# Replacements in an antibody Fv against a DUF1858 domain-containing protein

The target is a DUF1858 domain-containing protein from Oscillospiraceae.

Target sequence, whose residues carry no prefix: MKYNSQTKLTDILAEYPWLPEELIKLDSRFKIVNTPIGKMMIKNATLADLSEKAGLSTDELLQKLREMVDRHNGI

Starting Fv, numbered sequentially along its heavy (H:) and light (L:) chains: VH: QVQLQESGPGLVKPSQTLSLTCSFSGFSLNTFFPVDGWIRQPSGKGLEWLAHIFQDDSKVYNPSLKSRLTISKDTSKNQVSLKITSVTAADTAVYFCARADDRVDSFDSWGQGTLVTVSS VL: DIQMTQSTSSLSASVGDRVTITCRASQSINGALNWYQQKPGKAVKLLIYWTSSLLSGVPSRFSGSGSGTDYTLTISSLQQEDFATYFCQQGGSYPFTFGQGTKLEIK

Predicted structure:
């Protein structure tokens, strides 16, 4: 993936529009991304912001994302 | 666990500006990007959402009151404030501050409320 | 604006009863429906979000269901501490709106 710590979460969701539904299956807290509040919360957020809140490095987040993309594509 | 406490004037005269402050204490470790706001309740009536302020200083107001409302925050004091201009008796209510959590699209932490009476 | 209607303003019940409180939206809110409990002099408590998801620490006797425009809160066996006013709220679009409330009173 060509993502880095400055990549906006909204750009990732635009490339993988199925991703919110897969995230919700893993943890129902992700339902918020489809709400008016959630859309406002993340509109300017980056992977660096998510890394800080999750306590994971950008590389760890990208690895998890790659695994989800591979699983979704049947790999 | 975050605690919210409202502070307000108690009594305000018609046509004046009502100012409210919400002070936050404690920790909310599970909130992705906290969203703070104000809800009011006139005596014996339902709840009315007034405004939200987001971490990036974006704001959303109830359109029915938008011209009279100003929400702001002071992150150095852990405070969120609301101003309502040109008050009338219809603005008499208990005012609550509340926080939305990343688990919900709603208000999962509330203050106890502060009564504001608009009377001449 | 989406109007939320709780058709019953007051409901009398006894400890141990099963109680159902209803809420109707003026248009579909796609499950973005929350339930709150309010007692005099106390902070409002969120009980249920997204129609049926129980907030951590809320007793399992509380449940929610519904879809589209019609939603319900059920308390399977009332306890003394459940006598309060219950509000629904839609989170599907701004401005967020609340029902008028249903006061649950001891019989």
């Amino acid at each position: 993936m060509k993502y880095n710590s400055q990549t906006k979460l909204t750009d990732i969701l635009a490339e993988y529009p199925w991703l919110p539904e897969e995230l919700i299956k893993l943890d129902s807290r992700f339902k918020i991304v489809n709400t008016p509040i959630g859309k406002m919360m993340i509109k300017n957020a980056t992977l660096a912001d998510l890394s800080e809140k999750a306590g994971l490095s950008t590389d760890e987040l990208l690895q998890k994302l790659r695994e989800m993309v591979d699983r979704h594509n049947g790999i | 666990q975050v605690q919210l406490q409202e502070s307000g004037p108690g009594l305000v005269k018609p046509s004046q500006t009502l100012s409210l402050t919400c002070s936050f204490s404690g920790f909310s470790l599970n909130t992705f990007f906290p969203v703070d706001g104000w809800i009011r309740q006139p005596s014996g009536k339902g709840l009315e959402w007034l405004a939200h302020i987001f971490q990036d200083d974006s704001k959303v107001y109830n359109p029915s009151l938008k011209s009279r409302l100003t929400i702001s925050k002071d992150t150095s004091k852990n405070q969120v404030s609301l101003k309502i201009t040109s008050v009338t008796a219809a603005d008499t209510a208990v005012y609550f501050c509340a926080r939305a959590d990343d688990r919900v699209d709603s208000f999962d932490s509330w203050g106890q409320g502060t009564l504001v009476t608009v009377s001449s | 604006d989406i109007q939320m209607t709780q058709s019953t303003s007051s409901l009398s019940a006894s400890v141990g009863d099963r109680v159902t409180i209803t809420c109707r939206a003026s248009q579909s809110i796609n499950g973005a429906l929350n339930w709150y409990q309010q007692k005099p002099g106390k902070a409002v408590k969120l009980l249920i979000y997204w129609t049926s998801s129980l907030l951590s620490g809320v007793p399992s006797r509380f449940s929610g269901s519904g879809s589209g425009t019609d939603y319900t809160l059920t308390i399977s066996s009332l306890q003394q501490e459940d006598f309060a006013t219950y509000f629904c709220q839609q989170g599907g679009s701004y401005p967020f709106t609340f029902g008028q409330g249903t006061k649950l009173e001891i019989k």

All structures and binding effects described here come from computation, and none has been measured.

## Step 1: H:Phe54 to Tyr

In the prediction, this CDR-H2 variant seems to bind less strongly than the starting design, our first baseline. H:Phe54 rests against Ile37, Met40 and Met41 on a target helix. An added hydroxyl may suit that nonpolar patch poorly, but the variant yields no reliable structure to check. We keep Phe.

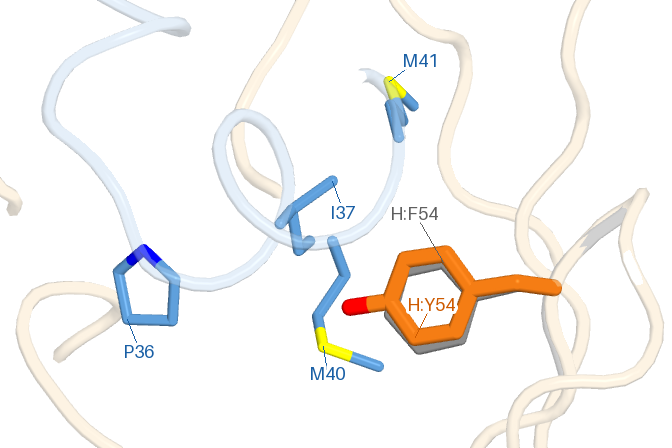
H:Phe54 to Tyr beside Pro36, Ile37, Met40 and Met41, with the old side chain gray, the new one orange and target residues blue. Here and below, any dashes link polar atoms that lie close in one sampled model; the description keeps to bonds found in a majority of the models.

## Step 2: H:Phe54 to Leu, H:Asp105 to Gly, L:Ser93 to Lys

By the model's reckoning, this variant is about as good a binder as the baseline. H:Leu54 retains only Met40, and H:Gly105 in CDR-H3 gives up Thr35. L:Lys93 in CDR-L3 grazes Pro36, as Ser did. The thinner contacts do not explain the tie, and the baseline stays.

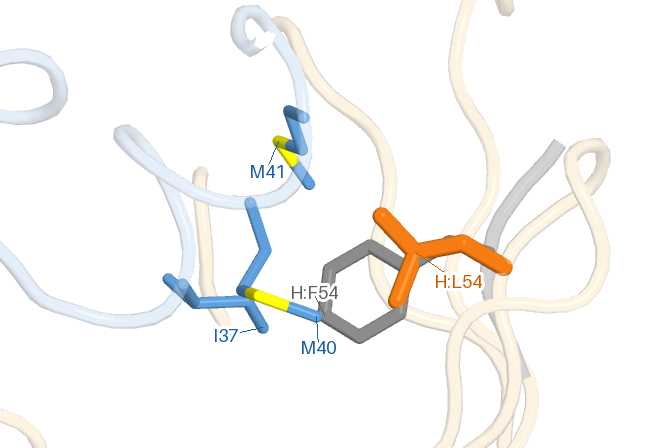
H:Phe54 to Leu, with Ile37, Met40 and Met41.

## Step 3: L:Gly92 to Asp

This CDR-L3 variant shows essentially unchanged predicted binding. Both residues only brush Pro36, so the new carboxylate apparently has little to do. A salt bridge appears elsewhere, between H:Asp102 and Lys53, without evident benefit. We keep Gly.

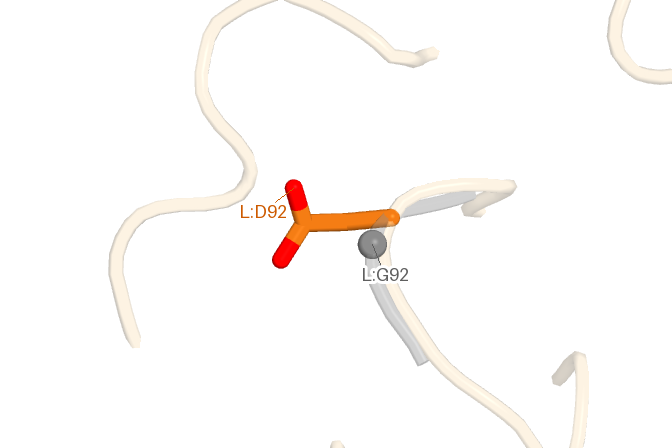
L:Gly92 to Asp, with no target residue near enough to draw.

## Step 4: H:Arg103 to Ile

With this CDR-H3 replacement, modelled binding should stay about the same. H:Arg103 lies against Arg29, whereas Ile finds no lasting partner. H:Val60 picks up Met40 and H:Val104 picks up Ile32, but H:Phe32 leaves Lys53, so gains and losses may cancel. We keep Arg.

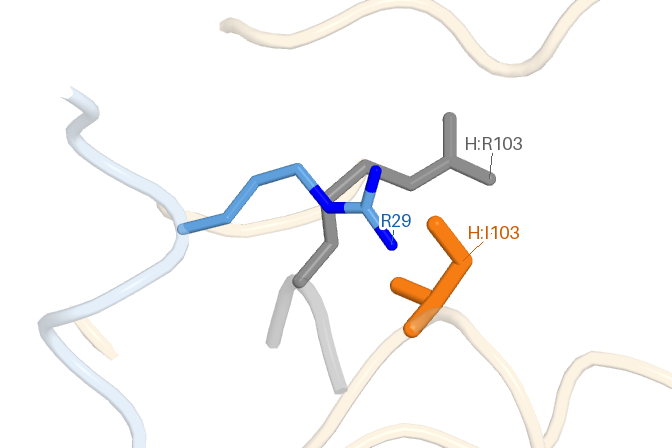
H:Arg103 to Ile, with Arg29.

## Step 5: H:Phe33 to Arg, H:Asp105 to Glu, L:Gly91 to Leu

In our computational screen, this combination is predicted to leave binding roughly unchanged. H:Arg33 in CDR-H1 preserves the packing on Met41 and Ala45, adding hydrogen bonds to the target backbone and a salt bridge to Asp49. H:Glu105 hydrogen-bonds to Thr35 and the Ile32 backbone, while L:Leu91, like Gly, skims Pro36.

The cost of stripping water from charged groups may offset the new bonds, and H:Phe54 also loses Ile37. Nothing carries forward.

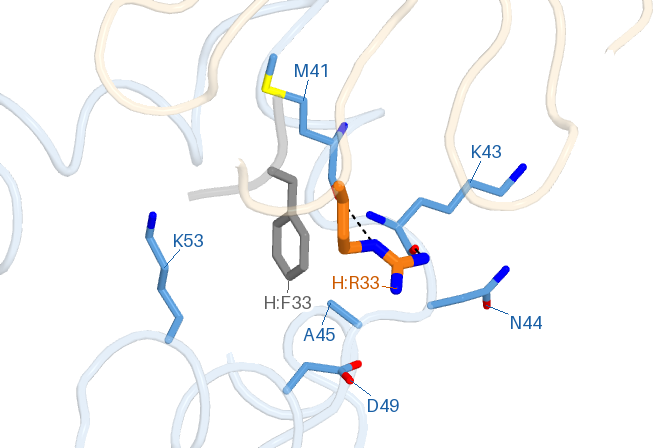
H:Phe33 to Arg, with Met41, Lys43, Ala45 and Asp49 among its neighbours.

## Step 6: H:Ser106 to Met

This variant seems, by prediction, to bind about as strongly as the baseline. Neither side chain at this CDR-H3 position holds a target contact, so the extra nonpolar surface probably goes unused. We keep Ser.

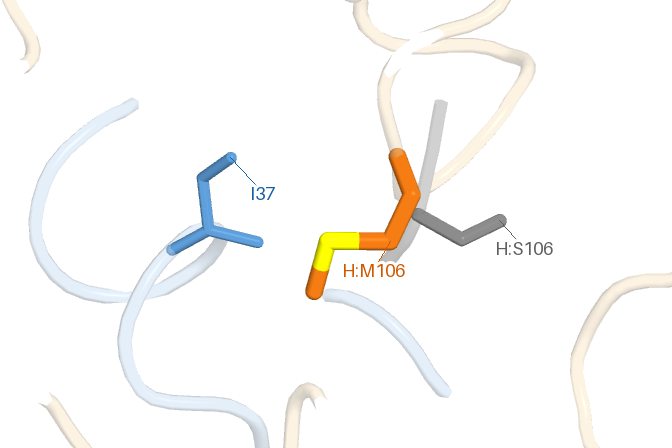
H:Ser106 to Met, with Ile37.

## Step 7: H:Phe33 to Gly

By the model's reckoning, this variant is a stronger binder than the baseline. Gly surrenders the ring's packing on Met41 and Ala45, but neighbouring H:Phe32 takes over both and adds Asp49, while losing its backbone hydrogen bond to Lys53. Removing one ring plausibly gives the other the room or backbone freedom to fit better. This becomes the baseline.

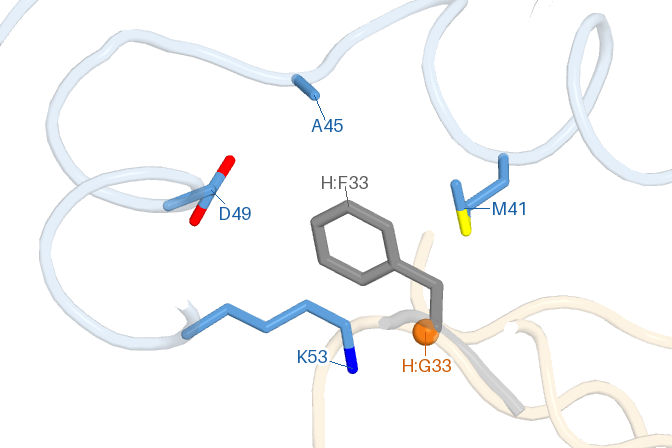
H:Phe33 to Gly, with Met41, Ala45, Asp49 and Lys53.

## Step 8: H:Asp105 to Leu, L:Leu55 to Gln, L:Phe96 to Leu

This variant shows far poorer predicted binding. In the baseline, H:Asp105 hydrogen-bonds to Thr35, L:Phe96 in CDR-L3 covers Pro36 and Ile37, and L:Leu55 in CDR-L2 has no stable partner. A Leu side chain cannot make that hydrogen bond, but with three replacements and no dependable structure, the cause remains open. All three are dropped.

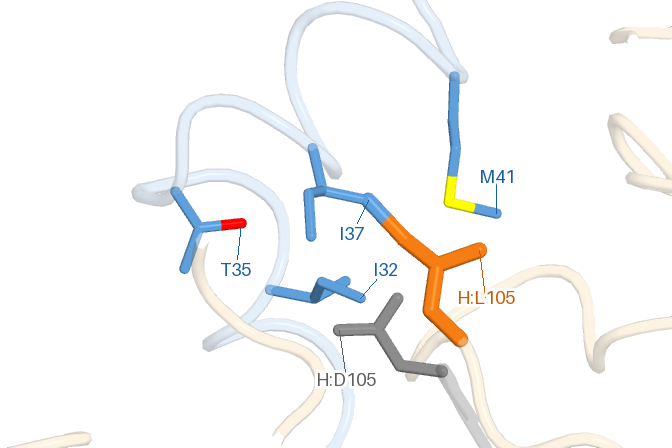
H:Asp105 to Leu, with Ile32, Thr35, Ile37 and Met41.

## Step 9: H:Asp56 to Tyr, H:Ser58 to Gly, H:Asp102 to Leu

When these replacements are applied, computed binding should weaken sharply. CDR-H2 loses the hydrogen bonds from H:Asp56 to Asn44 and H:Ser58 to Lys43, and CDR-H3 loses the H:Asp102 salt bridge to Lys53. Tyr and Leu both reach Met41, but the binder shifts and H:Phe32 leaves Ala45, Asp49 and Lys53. The new packing apparently cannot make up for these losses. The baseline stays.

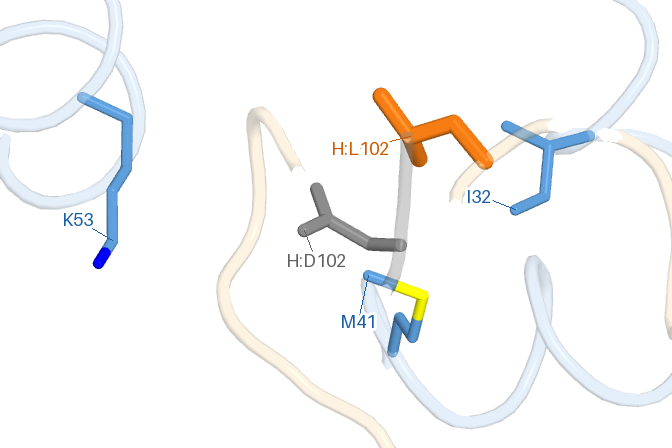
H:Asp102 to Leu, with Ile32, Met41 and Lys53.

## Step 10: H:Gln55 to Trp

Our screen predicts that this CDR-H2 replacement strengthens binding. Gln has no persistent target contact, whereas Trp spreads over Asn44, Ala45 and Asp49 and hydrogen-bonds to the Met41 backbone. An indole offers both a broad face and an NH donor, which likely suits this site. H:Phe32 also gains Ile42 and Leu50, although H:Asp105 loses its bond to Thr35. Trp joins the baseline.

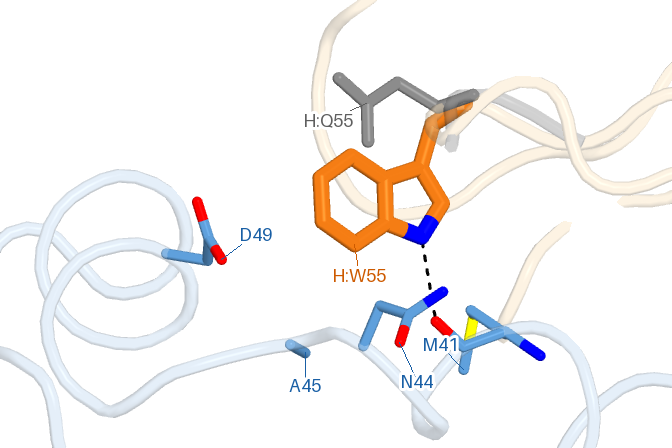
H:Gln55 to Trp, with Met41, Asn44, Ala45 and Asp49.

## Step 11: H:Phe54 to His

In the model, this variant seems to bind much less strongly than the baseline. His keeps Ile37 and Met40 but loses Met41, and H:Ser58 no longer bonds to Lys43. Since Tyr also fares poorly here, while Leu is tolerated in combination, we infer a preference for nonpolar side chains. Phe stays.

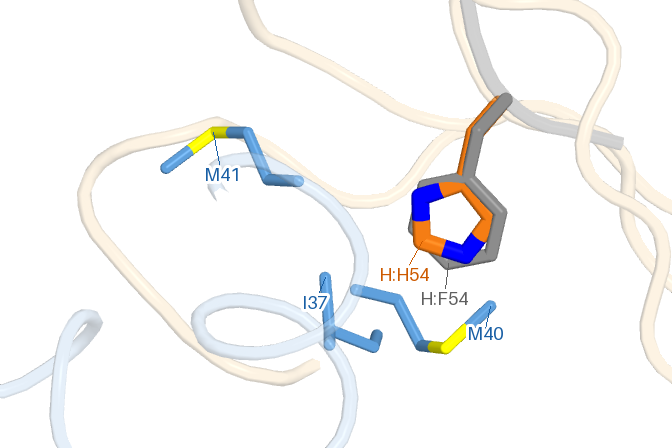
H:Phe54 to His, with Ile37, Met40 and Met41.

## Step 12: H:Asp56 to His

The model reckons this variant a far weaker binder than the baseline. His trades the hydrogen bond to Asn44 for one to the Met40 backbone and leans on Lys43. Meanwhile, H:Ser58 loses Lys43 and H:Val60 loses Met40. A small acid probably fits beside this lysine better than a ring does. We keep Asp.

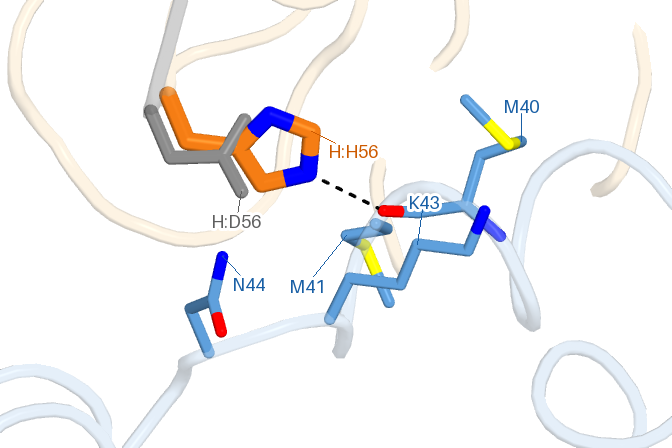
H:Asp56 to His, with Met40, Met41, Lys43 and Asn44.

## Step 13: H:Arg103 to Tyr, L:Gly91 to Phe, L:Phe96 to Thr

This variant shows better predicted binding. H:Tyr103 makes no lasting contact but removes a positive charge near Arg29. L:Phe91 reaches Thr35, where Gly only grazed Pro36, and L:Thr96 relinquishes Pro36 and Ile37. Elsewhere, H:Asp56 gains a salt bridge to Lys43, H:Val104 meets Met41, and H:Asp105 regains its bond to Thr35.

Reduced repulsion may help, yet removing the same charge in step 4 made little difference, and no single replacement can take the credit. All three enter the baseline.

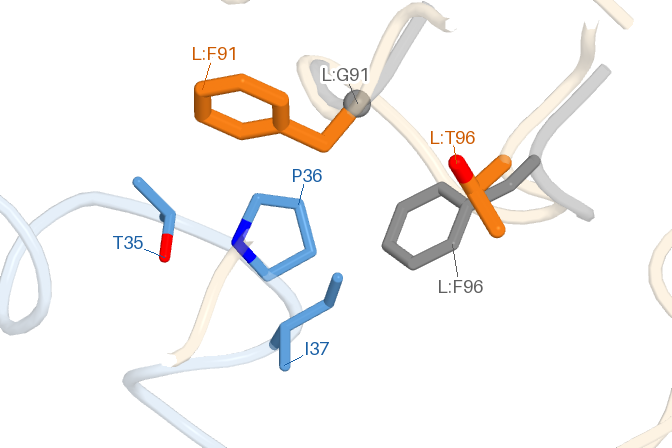
L:Gly91 to Phe and L:Phe96 to Thr, with Thr35, Pro36 and Ile37.

## Step 14: H:Phe32 to Arg

With this CDR-H1 replacement, binding is expected to weaken greatly. H:Phe32 nestles among Met41, Ile42, Ala45, Asp49 and Lys53, whereas Arg engages only Asp49. Its salt bridge there appears to be a poor exchange for broad packing, and the bridge from H:Asp56 to Lys43 disappears too. We keep Phe.

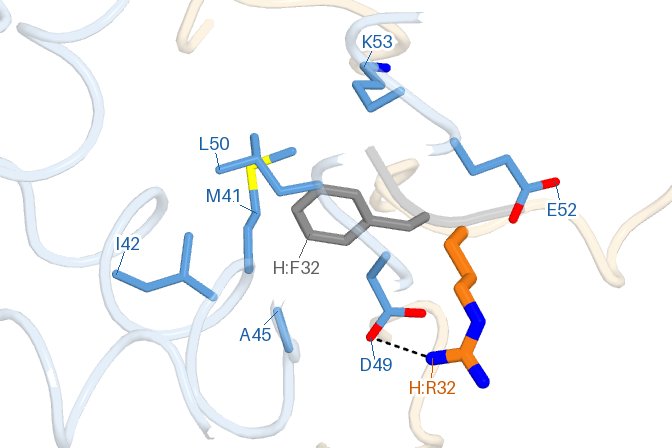
H:Phe32 to Arg, with surroundings including Met41, Ile42, Ala45, Asp49 and Lys53.

## Step 15: H:Trp55 to Asn, L:Gly92 to Tyr, L:Tyr94 to Val

In our screen, this combination is predicted to weaken binding severely. H:Asn55 retains none of the tryptophan's contacts. In CDR-L3, L:Val94 keeps Pro36 but loses Ile37, and L:Tyr92, like Gly, merely brushes Pro36. Losing the indole is a plausible cause given step 10, though the effects are not separated here. The baseline stays.

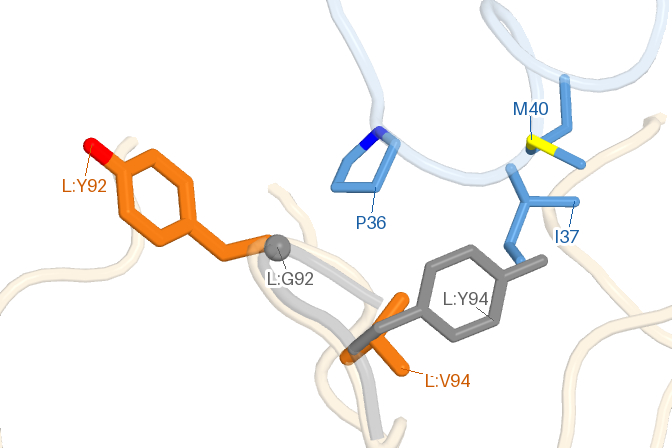
L:Tyr94 to Val and L:Gly92 to Tyr, with Pro36, Ile37 and Met40.

## Step 16: L:Tyr94 to Arg

The prediction suggests that this variant binds far less strongly than the baseline. Tyr lies against Pro36 and Ile37, while Arg scarcely reaches Pro36, and the H:Asp56 salt bridge is again lost. This nonpolar start of the helix probably favors a ring over a flexible, charged chain. Tyr stays.

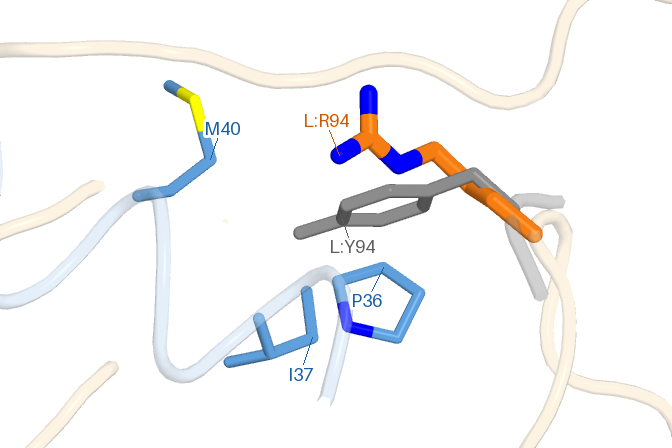
L:Tyr94 to Arg, with Pro36, Ile37 and Met40.

## Step 17: L:Phe91 to Met, L:Gly92 to Glu, L:Ser93 to Arg

By the model's reckoning, this variant is a weaker binder than the baseline. L:Met91 contacts Ile37 instead of Thr35, and the two charged residues only skim Pro36, like their predecessors. H:Val104 loses Met41, while H:Asp102 gains a salt bridge to Lys53. The lost packing may outweigh that gain, but we cannot single out one replacement. None is kept.

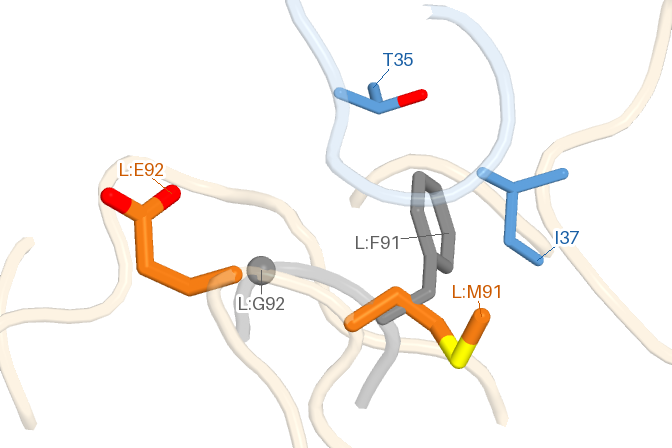
L:Phe91 to Met and L:Gly92 to Glu, with Thr35 and Ile37.

## The final design and what the target wants

The best design is the baseline from step 13: VH: QVQLQESGPGLVKPSQTLSLTCSFSGFSLNTFGPVDGWIRQPSGKGLEWLAHIFWDDSKVYNPSLKSRLTISKDTSKNQVSLKITSVTAADTAVYFCARADDYVDSFDSWGQGTLVTVSS VL: DIQMTQSTSSLSASVGDRVTITCRASQSINGALNWYQQKPGKAVKLLIYWTSSLLSGVPSRFSGSGSGTDYTLTISSLQQEDFATYFCQQFGSYPTTFGQGTKLEIK

It carries H:Phe33 to Gly, H:Gln55 to Trp, H:Arg103 to Tyr, L:Gly91 to Phe and L:Phe96 to Thr. It is predicted to bind far better than the starting design, with a confidently modelled interface.

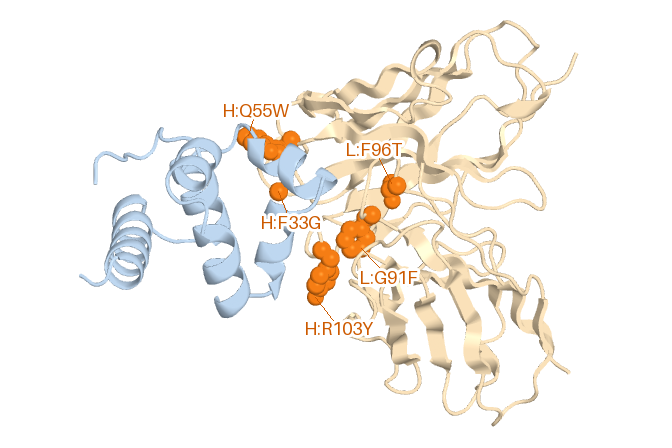
The final complex, with the target pale blue, the binder pale orange and side chains that differ from the start as orange spheres.

The predictions favor aromatic packing around the target's Pro36 to Ala45 stretch. H:Phe32 and H:Trp55 cover the region of Met41, Ala45 and Asp49, apparently helped by the small H:Gly33. The nonpolar H:Phe54 meets Ile37, Met40 and Met41, and L:Tyr94 covers Pro36 and Ile37.

Beside these rings, the predictions favor short polar side chains, most clearly H:Asp56 at Lys43 and Asn44. H:Ser58 at Lys43 and H:Asp105 at Thr35 supply further hydrogen bonds, and L:Phe91 adds packing on Thr35, although these three are tested only in combinations.

The modelled results argue against polar rings at H:54, rings in place of H:Asp56, and Arg at H:32 or L:94. They also give little reason to add charge at the marginal positions L:92 and L:93, or to trade broad packing for an extra salt bridge.